Minibinder design against a rubrerythrin domain protein from Pelodictyon luteolum

The target is a rubrerythrin diiron-binding domain-containing protein from Pelodictyon luteolum, possibly a single domain of it.

Target sequence: MSLSSITSKDLLGRLQNAIYLEETGIALYTKHLANTLFFSGFSASKRLRMQEILALLASESKGHEAALYNVIEFVNSSGLDVYPREF

The site is mostly helical, with adjoining loops and a short strand near the C-terminus. The binder has 78 residues and three helices.

Starting binder: ESKKREALAILKAQKERLEGRKGGGDRRVIEALQELVELFDDDDNDRPWDVIGSLIDFHRKLKRMIISLIDSVLAKLQ

In silico complex, binder last:
């Protein structure tokens, strides 16, 4: 049977990598792109709206992190060693 | 048992939130990004639109990856 399963250890590593990517996105939205807009030539109203959009992206990424931590908590506490690979 | 049922409910709710079916923040984010695209003037070249498109793609791909990871857990529990 070709492998359609993944170990809990590998699944946890993928979940933790997803958290890393979300944190990278939050830093991108709240630090790097916000700084670029601060020094940009866009009008004040465009800068304000773009900053609001970046804040929405950061807020959504924080919600994704909460979901990922819930999944990690389940996997760590479940005692299950192998999961179907759905990716 | 009641722990398994609770875990299923939490994971299903998280998946539904990511999919945007309950009017979650994901739909608001996508609509806001589309509004941002519409607000840009055309006096620059199309390079700012490439950056915005890349952000949309990144966000969507990350969401799909997270949903797939949740599905692996749900498939085990079901």
């Amino acid at each position: 049977m070709s492998l359609s399963s993944i170990t809990s250890k590998d699944l946890l590593g993928r979940l933790q990598n997803a958290i890393y990517l979300e944190e990278t996105g939050i830093a991108l939205y709240t630090k790097h792109l916000a700084n670029t807009l601060f020094f940009s030539g866009f009008s004040a109203s465009k800068r304000l709206r773009m900053q609001e959009i970046l804040a929405l992206l950061a807020s959504e990424s924080k919600g994704h992190e909460a979901a990922l931590y819930n999944v990690i908590e389940f996997v760590n506490s479940s005692g299950l060693d192998v999961y179907p690979r759905e990716f | 048992e009641s722990k398994k049922r609770e875990a299923l409910a939490i994971l299903k709710a998280q998946k539904e939130r990511l999919e945007g079916r309950k009017g979650g923040g994901d739909r608001r984010v996508i609509e806001a990004l589309q509004e941002l695209v519409e607000l840009f003037d055309d006096d620059d070249n199309d390079r700012p639109w490439d950056v915005i498109g890349s952000l949309i793609d990144f966000h969507r791909k990350l969401k799909r990856m997270i949903i797939s990871l949740i599905d692996s857990v749900l498939a085990k529990l079901q």

All structures and binding effects here are computed, not measured, and may be mistaken. Every swap is made in the binder, starting from the running best.

1. With tyrosine in place of Phe40, the model expects binding to hold. Either ring, on a binder loop, rests against the target's Phe42 and Met50, and the hydroxyl finds no new partner. Phe40 stays.

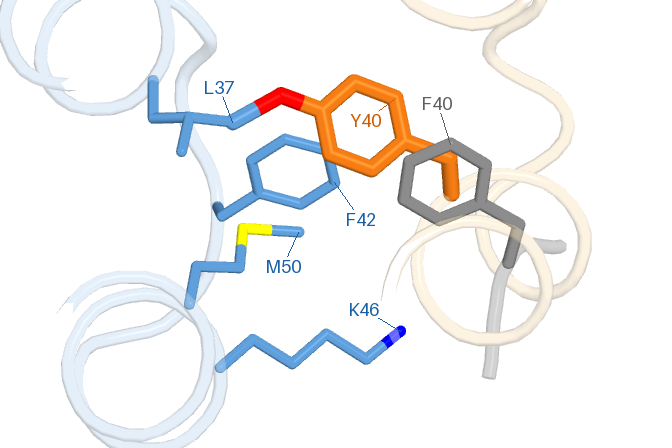
Tyrosine in place of Phe40 near target Phe42 and Met50, with the old side chain gray, the new one orange and target residues blue. Only one of the repeated predictions is pictured each time, with dashes for its possible hydrogen bonds; the description keeps to bonds found in a majority of the models.

2. With phenylalanine in place of Leu11, binding is expected to increase. On helix 1, leucine touches only the target's Val71, while the ring also reaches Asn70 and Phe74, probably covering more of this largely nonpolar patch. The variant becomes the running best.

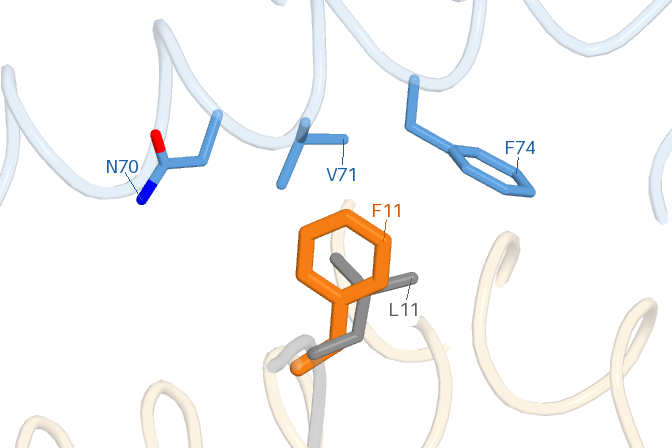
Phenylalanine in place of Leu11, with target Asn70, Val71 and Phe74.

3. For glutamine in place of Val51, the predicted result is a loss. Valine, early in helix 3, lies against the target's Phe38, whereas glutamine here only grazes target Leu33. Giving up that nonpolar contact may be the cost in this design. The swap is dropped.

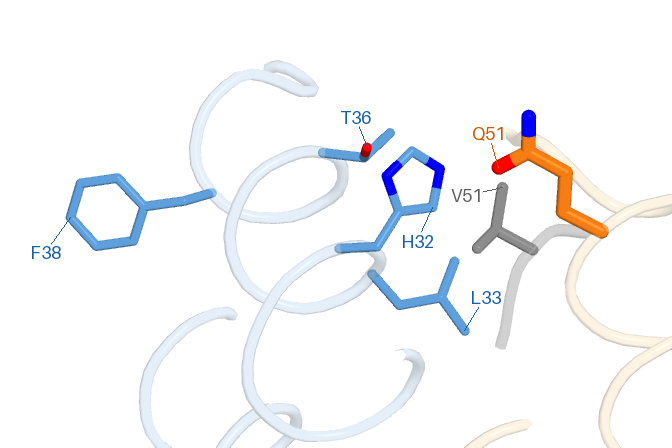
Glutamine in place of Val51, with target His32, Leu33 and Phe38.

4. For isoleucine in place of Pro48, the predicted change in binding is negligible. This helix 3 position trades the target's Phe38 for Phe42, apparently an even exchange of aromatic partners. Pro48 stays.

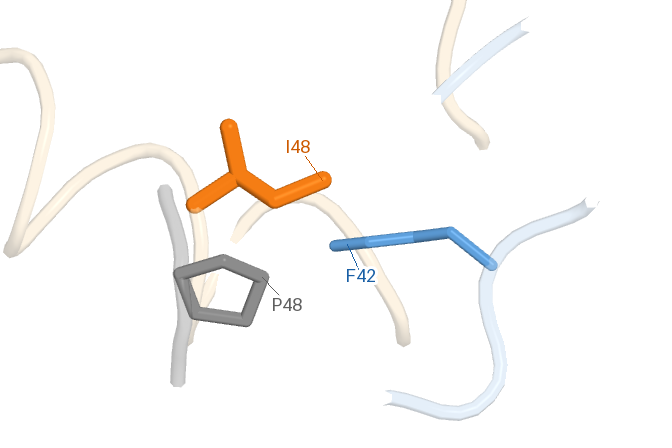
Isoleucine in place of Pro48, with target Phe42.

5. With serine in place of Gly25, asparagine in place of Val29, methionine in place of Leu55 and valine in place of Met65, predicted affinity trails the running best. Ser25 and Asn29 hydrogen-bond to the target's Glu60, and Met55 adds target Leu54, but the short Val65 loses target Ala18. That loss may outweigh the gains, though no swap is isolated. None is kept.

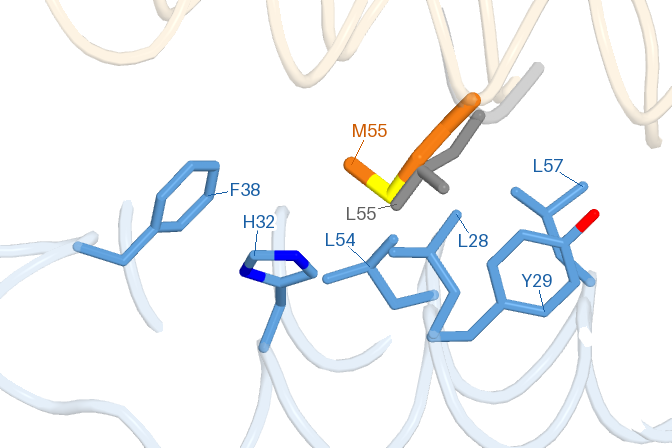
Methionine in place of Leu55, with target Leu28, Tyr29 and Leu54.

6. With glutamate in place of Asp71, the model expects binding to hold. Both acids lie against the target's Glu86 from helix 3, so the extra length changes neither charge nor partner. Asp71 stays.

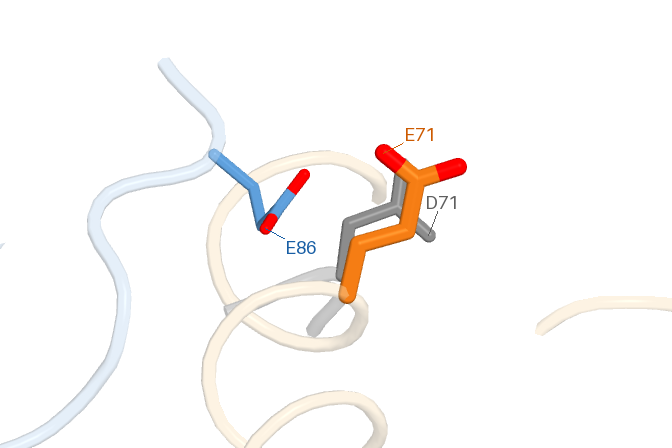
Glutamate in place of Asp71, with target Glu86.

7. With isoleucine in place of Ala32, tryptophan in place of Asp42, methionine in place of Pro48 and phenylalanine in place of Ala75, binding is expected to decrease. Met48 reaches the target's Thr36, Leu37 and Phe42. However, Ile32 loses target Ile53, Trp42 gives up a salt bridge to target Lys46, and Phe75 loses target Pro84. Any of these could contribute, and the set is dropped.

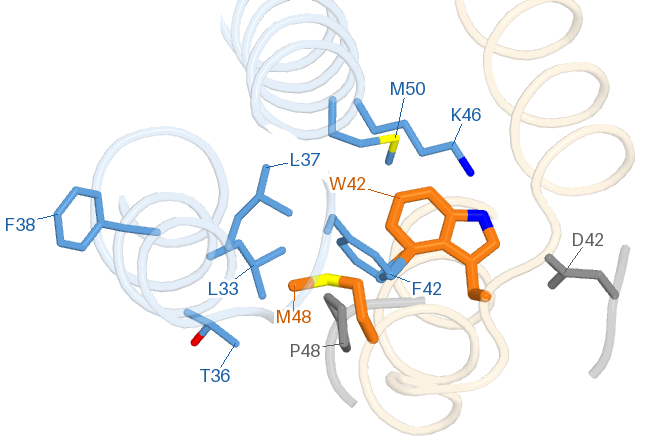
Methionine in place of Pro48 and tryptophan in place of Asp42, with target Thr36, Leu37, Phe42 and Lys46.

8. For lysine in place of Met65, the predicted result is a large loss. Methionine, on helix 3, rests on the target's Ala18, and the variant has no reliable modelled pose. A charge is probably costly to bury on this nonpolar surface. Met65 stays.

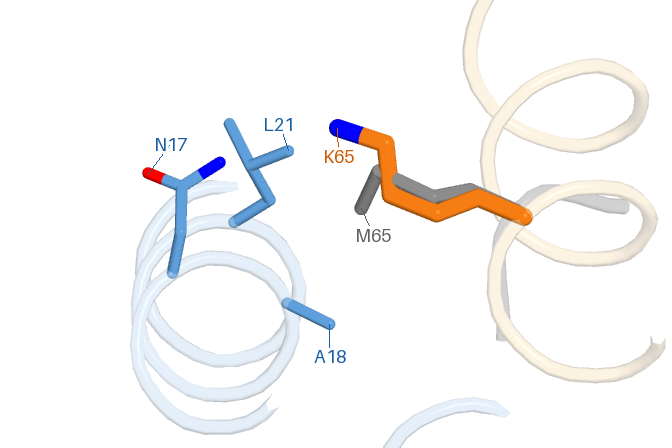
Lysine in place of Met65, with target Asn17, Ala18 and Leu21.

9. For methionine in place of Ala32, the predicted change in binding is a decrease. Alanine sits against the target's Ile53, while methionine meets target Leu56 instead. This suggests helix 2 fits too closely here for a long side chain. Ala32 stays.

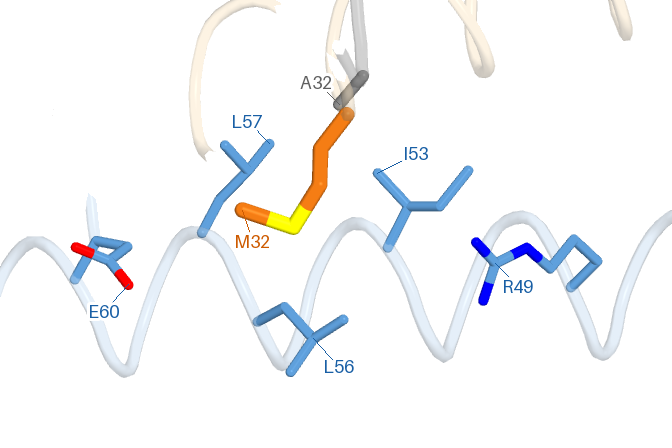
Methionine in place of Ala32, with target Ile53 and Leu56.

10. With arginine in place of Lys4, tyrosine in place of His59, valine in place of Leu62 and arginine in place of Lys76, predicted affinity exceeds the running best. His59 only brushes the target, whereas the larger Tyr59 settles against its Leu57, Glu60 and His64. Val62 keeps target Leu21 and Glu22 but loses Ala18. Arg76 preserves lysine's contacts, including a hydrogen bond to the target's Val82 backbone, and position 4 has no lasting partner. Tyrosine is a plausible source of the gain, but is not tested alone. All four carry forward.

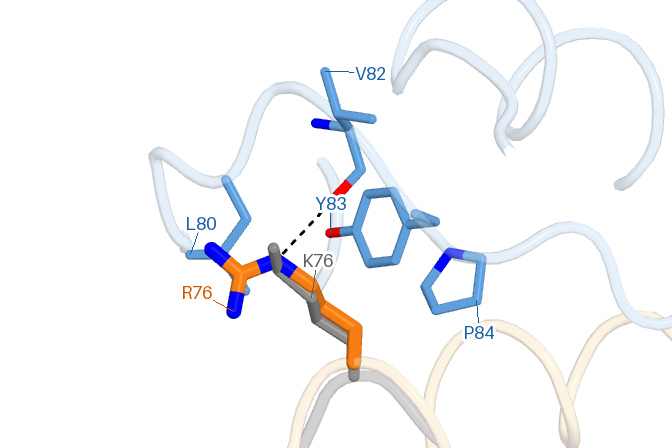
Arginine in place of Lys76, with target Leu80, Val82, Tyr83 and Pro84.

11. With leucine in place of Pro48, aspartate in place of Leu55, tryptophan in place of Val62 and methionine in place of Arg76, the model expects binding to fall sharply. No dependable pose emerges. Charge against the target's Leu28 and Tyr29, bulk against its Leu21 and Glu22, and removal of the group that bonds to its Val82 are all possible causes. The set is dropped.

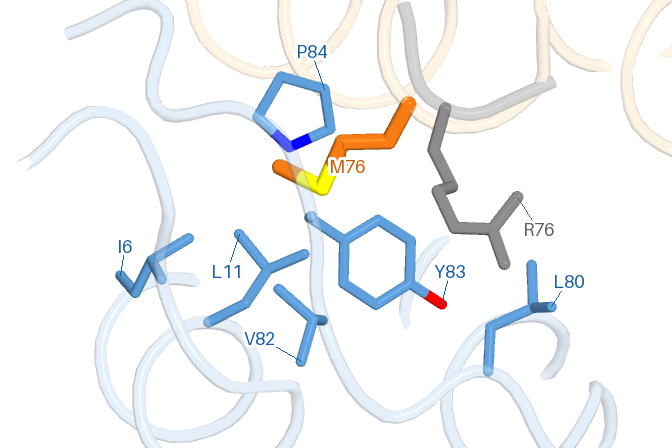
Methionine in place of Arg76, laid onto the earlier pose, with target Leu80, Val82, Tyr83 and Pro84.

12. With lysine in place of Glu6, binding is expected to stay level. Neither side chain on helix 1 holds a contact with the target, which probably explains why reversing the charge matters so little. Glu6 stays.

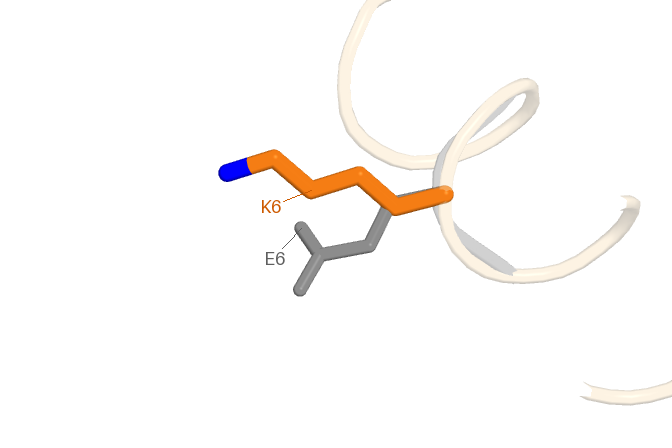
Lysine in place of Glu6, with no target residue close enough to draw.

13. For alanine in place of Gln14, alanine in place of Pro48 and glutamine in place of Val51, the predicted result is a gain. Ala14 largely withdraws from the target's Ala67, and Ala48 keeps target Phe42. Gln51 now retains target His32 and Phe38 and hydrogen-bonds to the histidine, while the binder's Asp41 forms a salt bridge with target Lys46. Glutamine alone was unfavorable in trial 3, so its value seems to depend on its surroundings. Losing proline may let this region settle differently. All three carry forward.

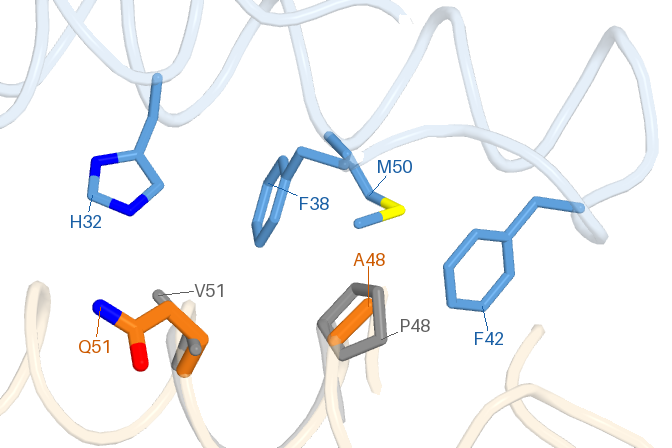
Glutamine in place of Val51 and alanine in place of Pro48, with target His32, Phe38 and Phe42.

14. For lysine in place of Leu18, glutamate in place of Met65 and leucine in place of Arg76, the predicted change in binding is a large decrease. The pose shifts. Lys18 gains a salt bridge to the target's Glu22, but Glu65 scarcely reaches target Leu21, Leu76 loses the bond to target Val82, and Phe11 leaves target Asn70 and Phe74. Charge at position 65 is again a suspect, though not isolated here. None is kept.

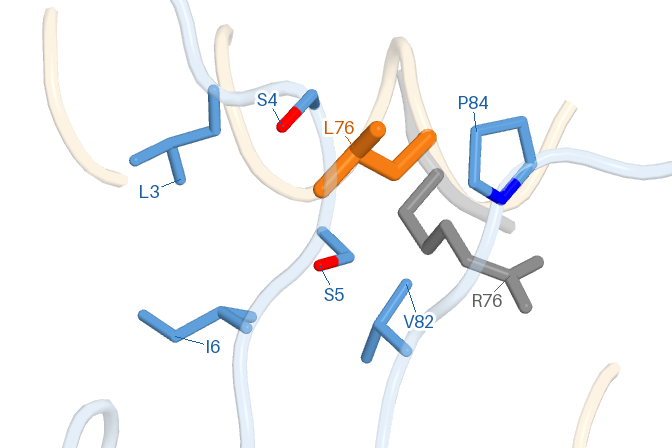
Leucine in place of Arg76, with target Leu3, Ser4, Ser5, Val82 and Pro84.

15. With lysine in place of Asp41, predicted affinity roughly equals the running best. This loop position loses its salt bridge to the target's Lys46, as does the binder's Asp44, but its Asp43 forms one. The neighboring acids appear able to substitute for each other. Asp41 stays.

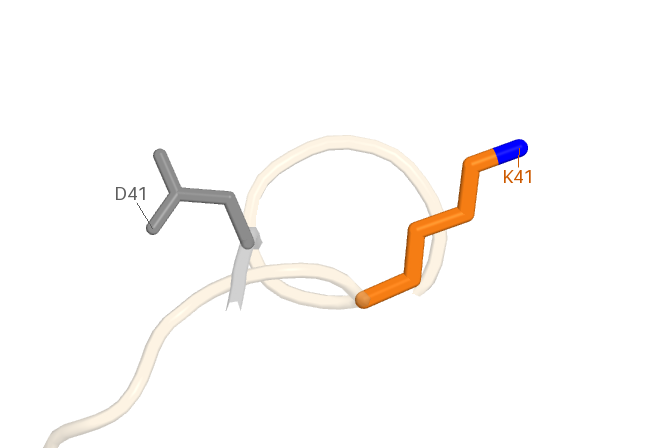
Lysine in place of Asp41, with no target residue close enough to draw.

16. With tyrosine in place of Ala14, glutamine in place of Ile52, arginine in place of Tyr59 and leucine in place of Ile66, the model expects binding to fall steeply. The variant cannot be placed with confidence. Ile52 normally covers the target's Met50 and Leu54, and Tyr59 its Tyr29 and Leu57, so more polar replacements may fit poorly. The other swaps could also contribute, and all are dropped.

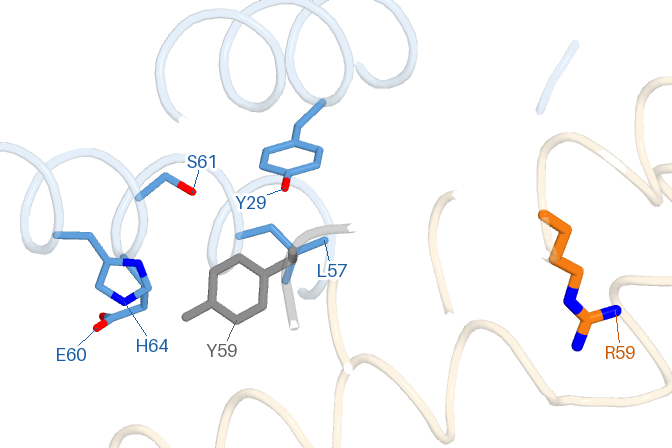
Arginine in place of Tyr59, laid onto the earlier pose, with target Tyr29, Leu57, Glu60 and His64.

17. With isoleucine in place of Leu39, binding is expected to stay level. At the end of helix 2, isoleucine keeps the target's Arg49 and adds Phe42, but exchanges a backbone hydrogen bond to target Lys46 for simple packing. The changes seem to cancel, and Leu39 stays.

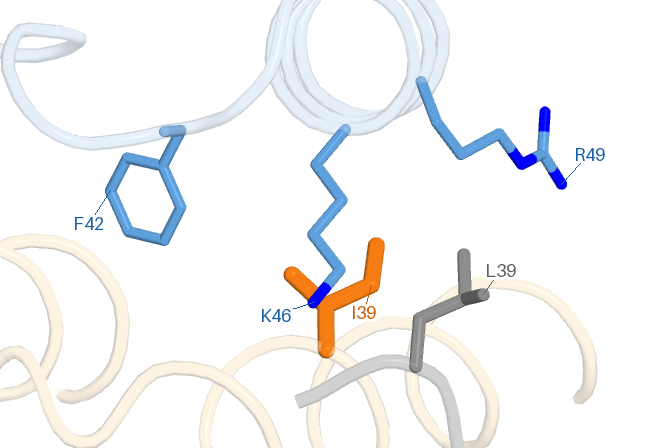
Isoleucine in place of Leu39, with target Phe42, Lys46 and Arg49.

18. For threonine in place of Asp26, arginine in place of Ala32, leucine in place of Lys63 and tryptophan in place of Arg76, the predicted result is a large loss. Thr26 replaces a like-charge approach to the target's Glu60 with hydrogen bonding, while Arg32 and Leu63 keep their partners. But the pose moves, Trp76 loses target Leu80, Val82 and Pro84, and Phe11 leaves target Asn70 and Phe74. Bulk at 32 or 76 may displace the binder. None is kept.

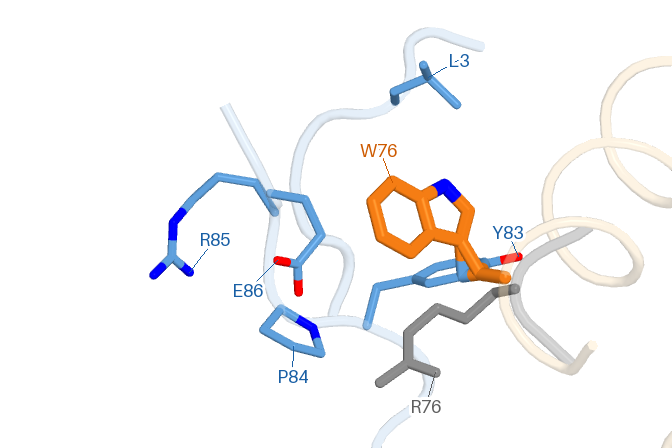
Tryptophan in place of Arg76, with target Tyr83, Pro84 and Arg85.

The best design overall comes from trial 13 and carries Arg4, Phe11, Ala14, Ala48, Gln51, Tyr59, Val62 and Arg76. It is predicted to bind far better than the start, with a confidently modelled interface.

Final binder: ESKRREALAIFKAAKERLEGRKGGGDRRVIEALQELVELFDDDDNDRAWDQIGSLIDFYRKVKRMIISLIDSVLARLQ

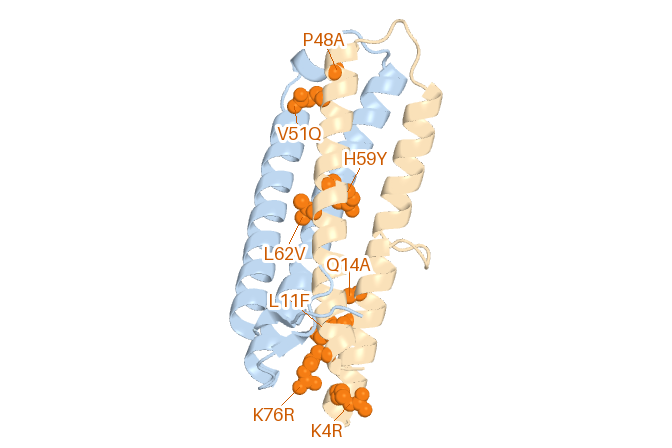
The final complex, with the target pale blue, the binder pale orange and side chains that differ from the start as orange spheres.

The predictions favor a largely nonpolar binder face with polar contacts at its edges. Single swaps give the clearest support: an aromatic ring at binder position 11 against target Val71 and Phe74, a small residue at 32 against target Ile53, and methionine over lysine at 65, near target Ala18 and Leu21.

Combined swaps suggest keeping helix 3 nonpolar at 52 and 55, with tyrosine at 59 against target Leu57 and His64 and a modest aliphatic residue at 62. Lysine or arginine at 76 reaches the target's Val82 backbone, and some acid in the binder's 41 to 44 loop pairs with target Lys46. Glutamine at 51 can bond to target His32, but is favored only alongside other changes.

The predictions argue against bulk at 32, charge at 65 and, less certainly, hydrophobic replacements at 76. In these models, new hydrogen bonds or salt bridges do not ensure a gain when existing packing is lost.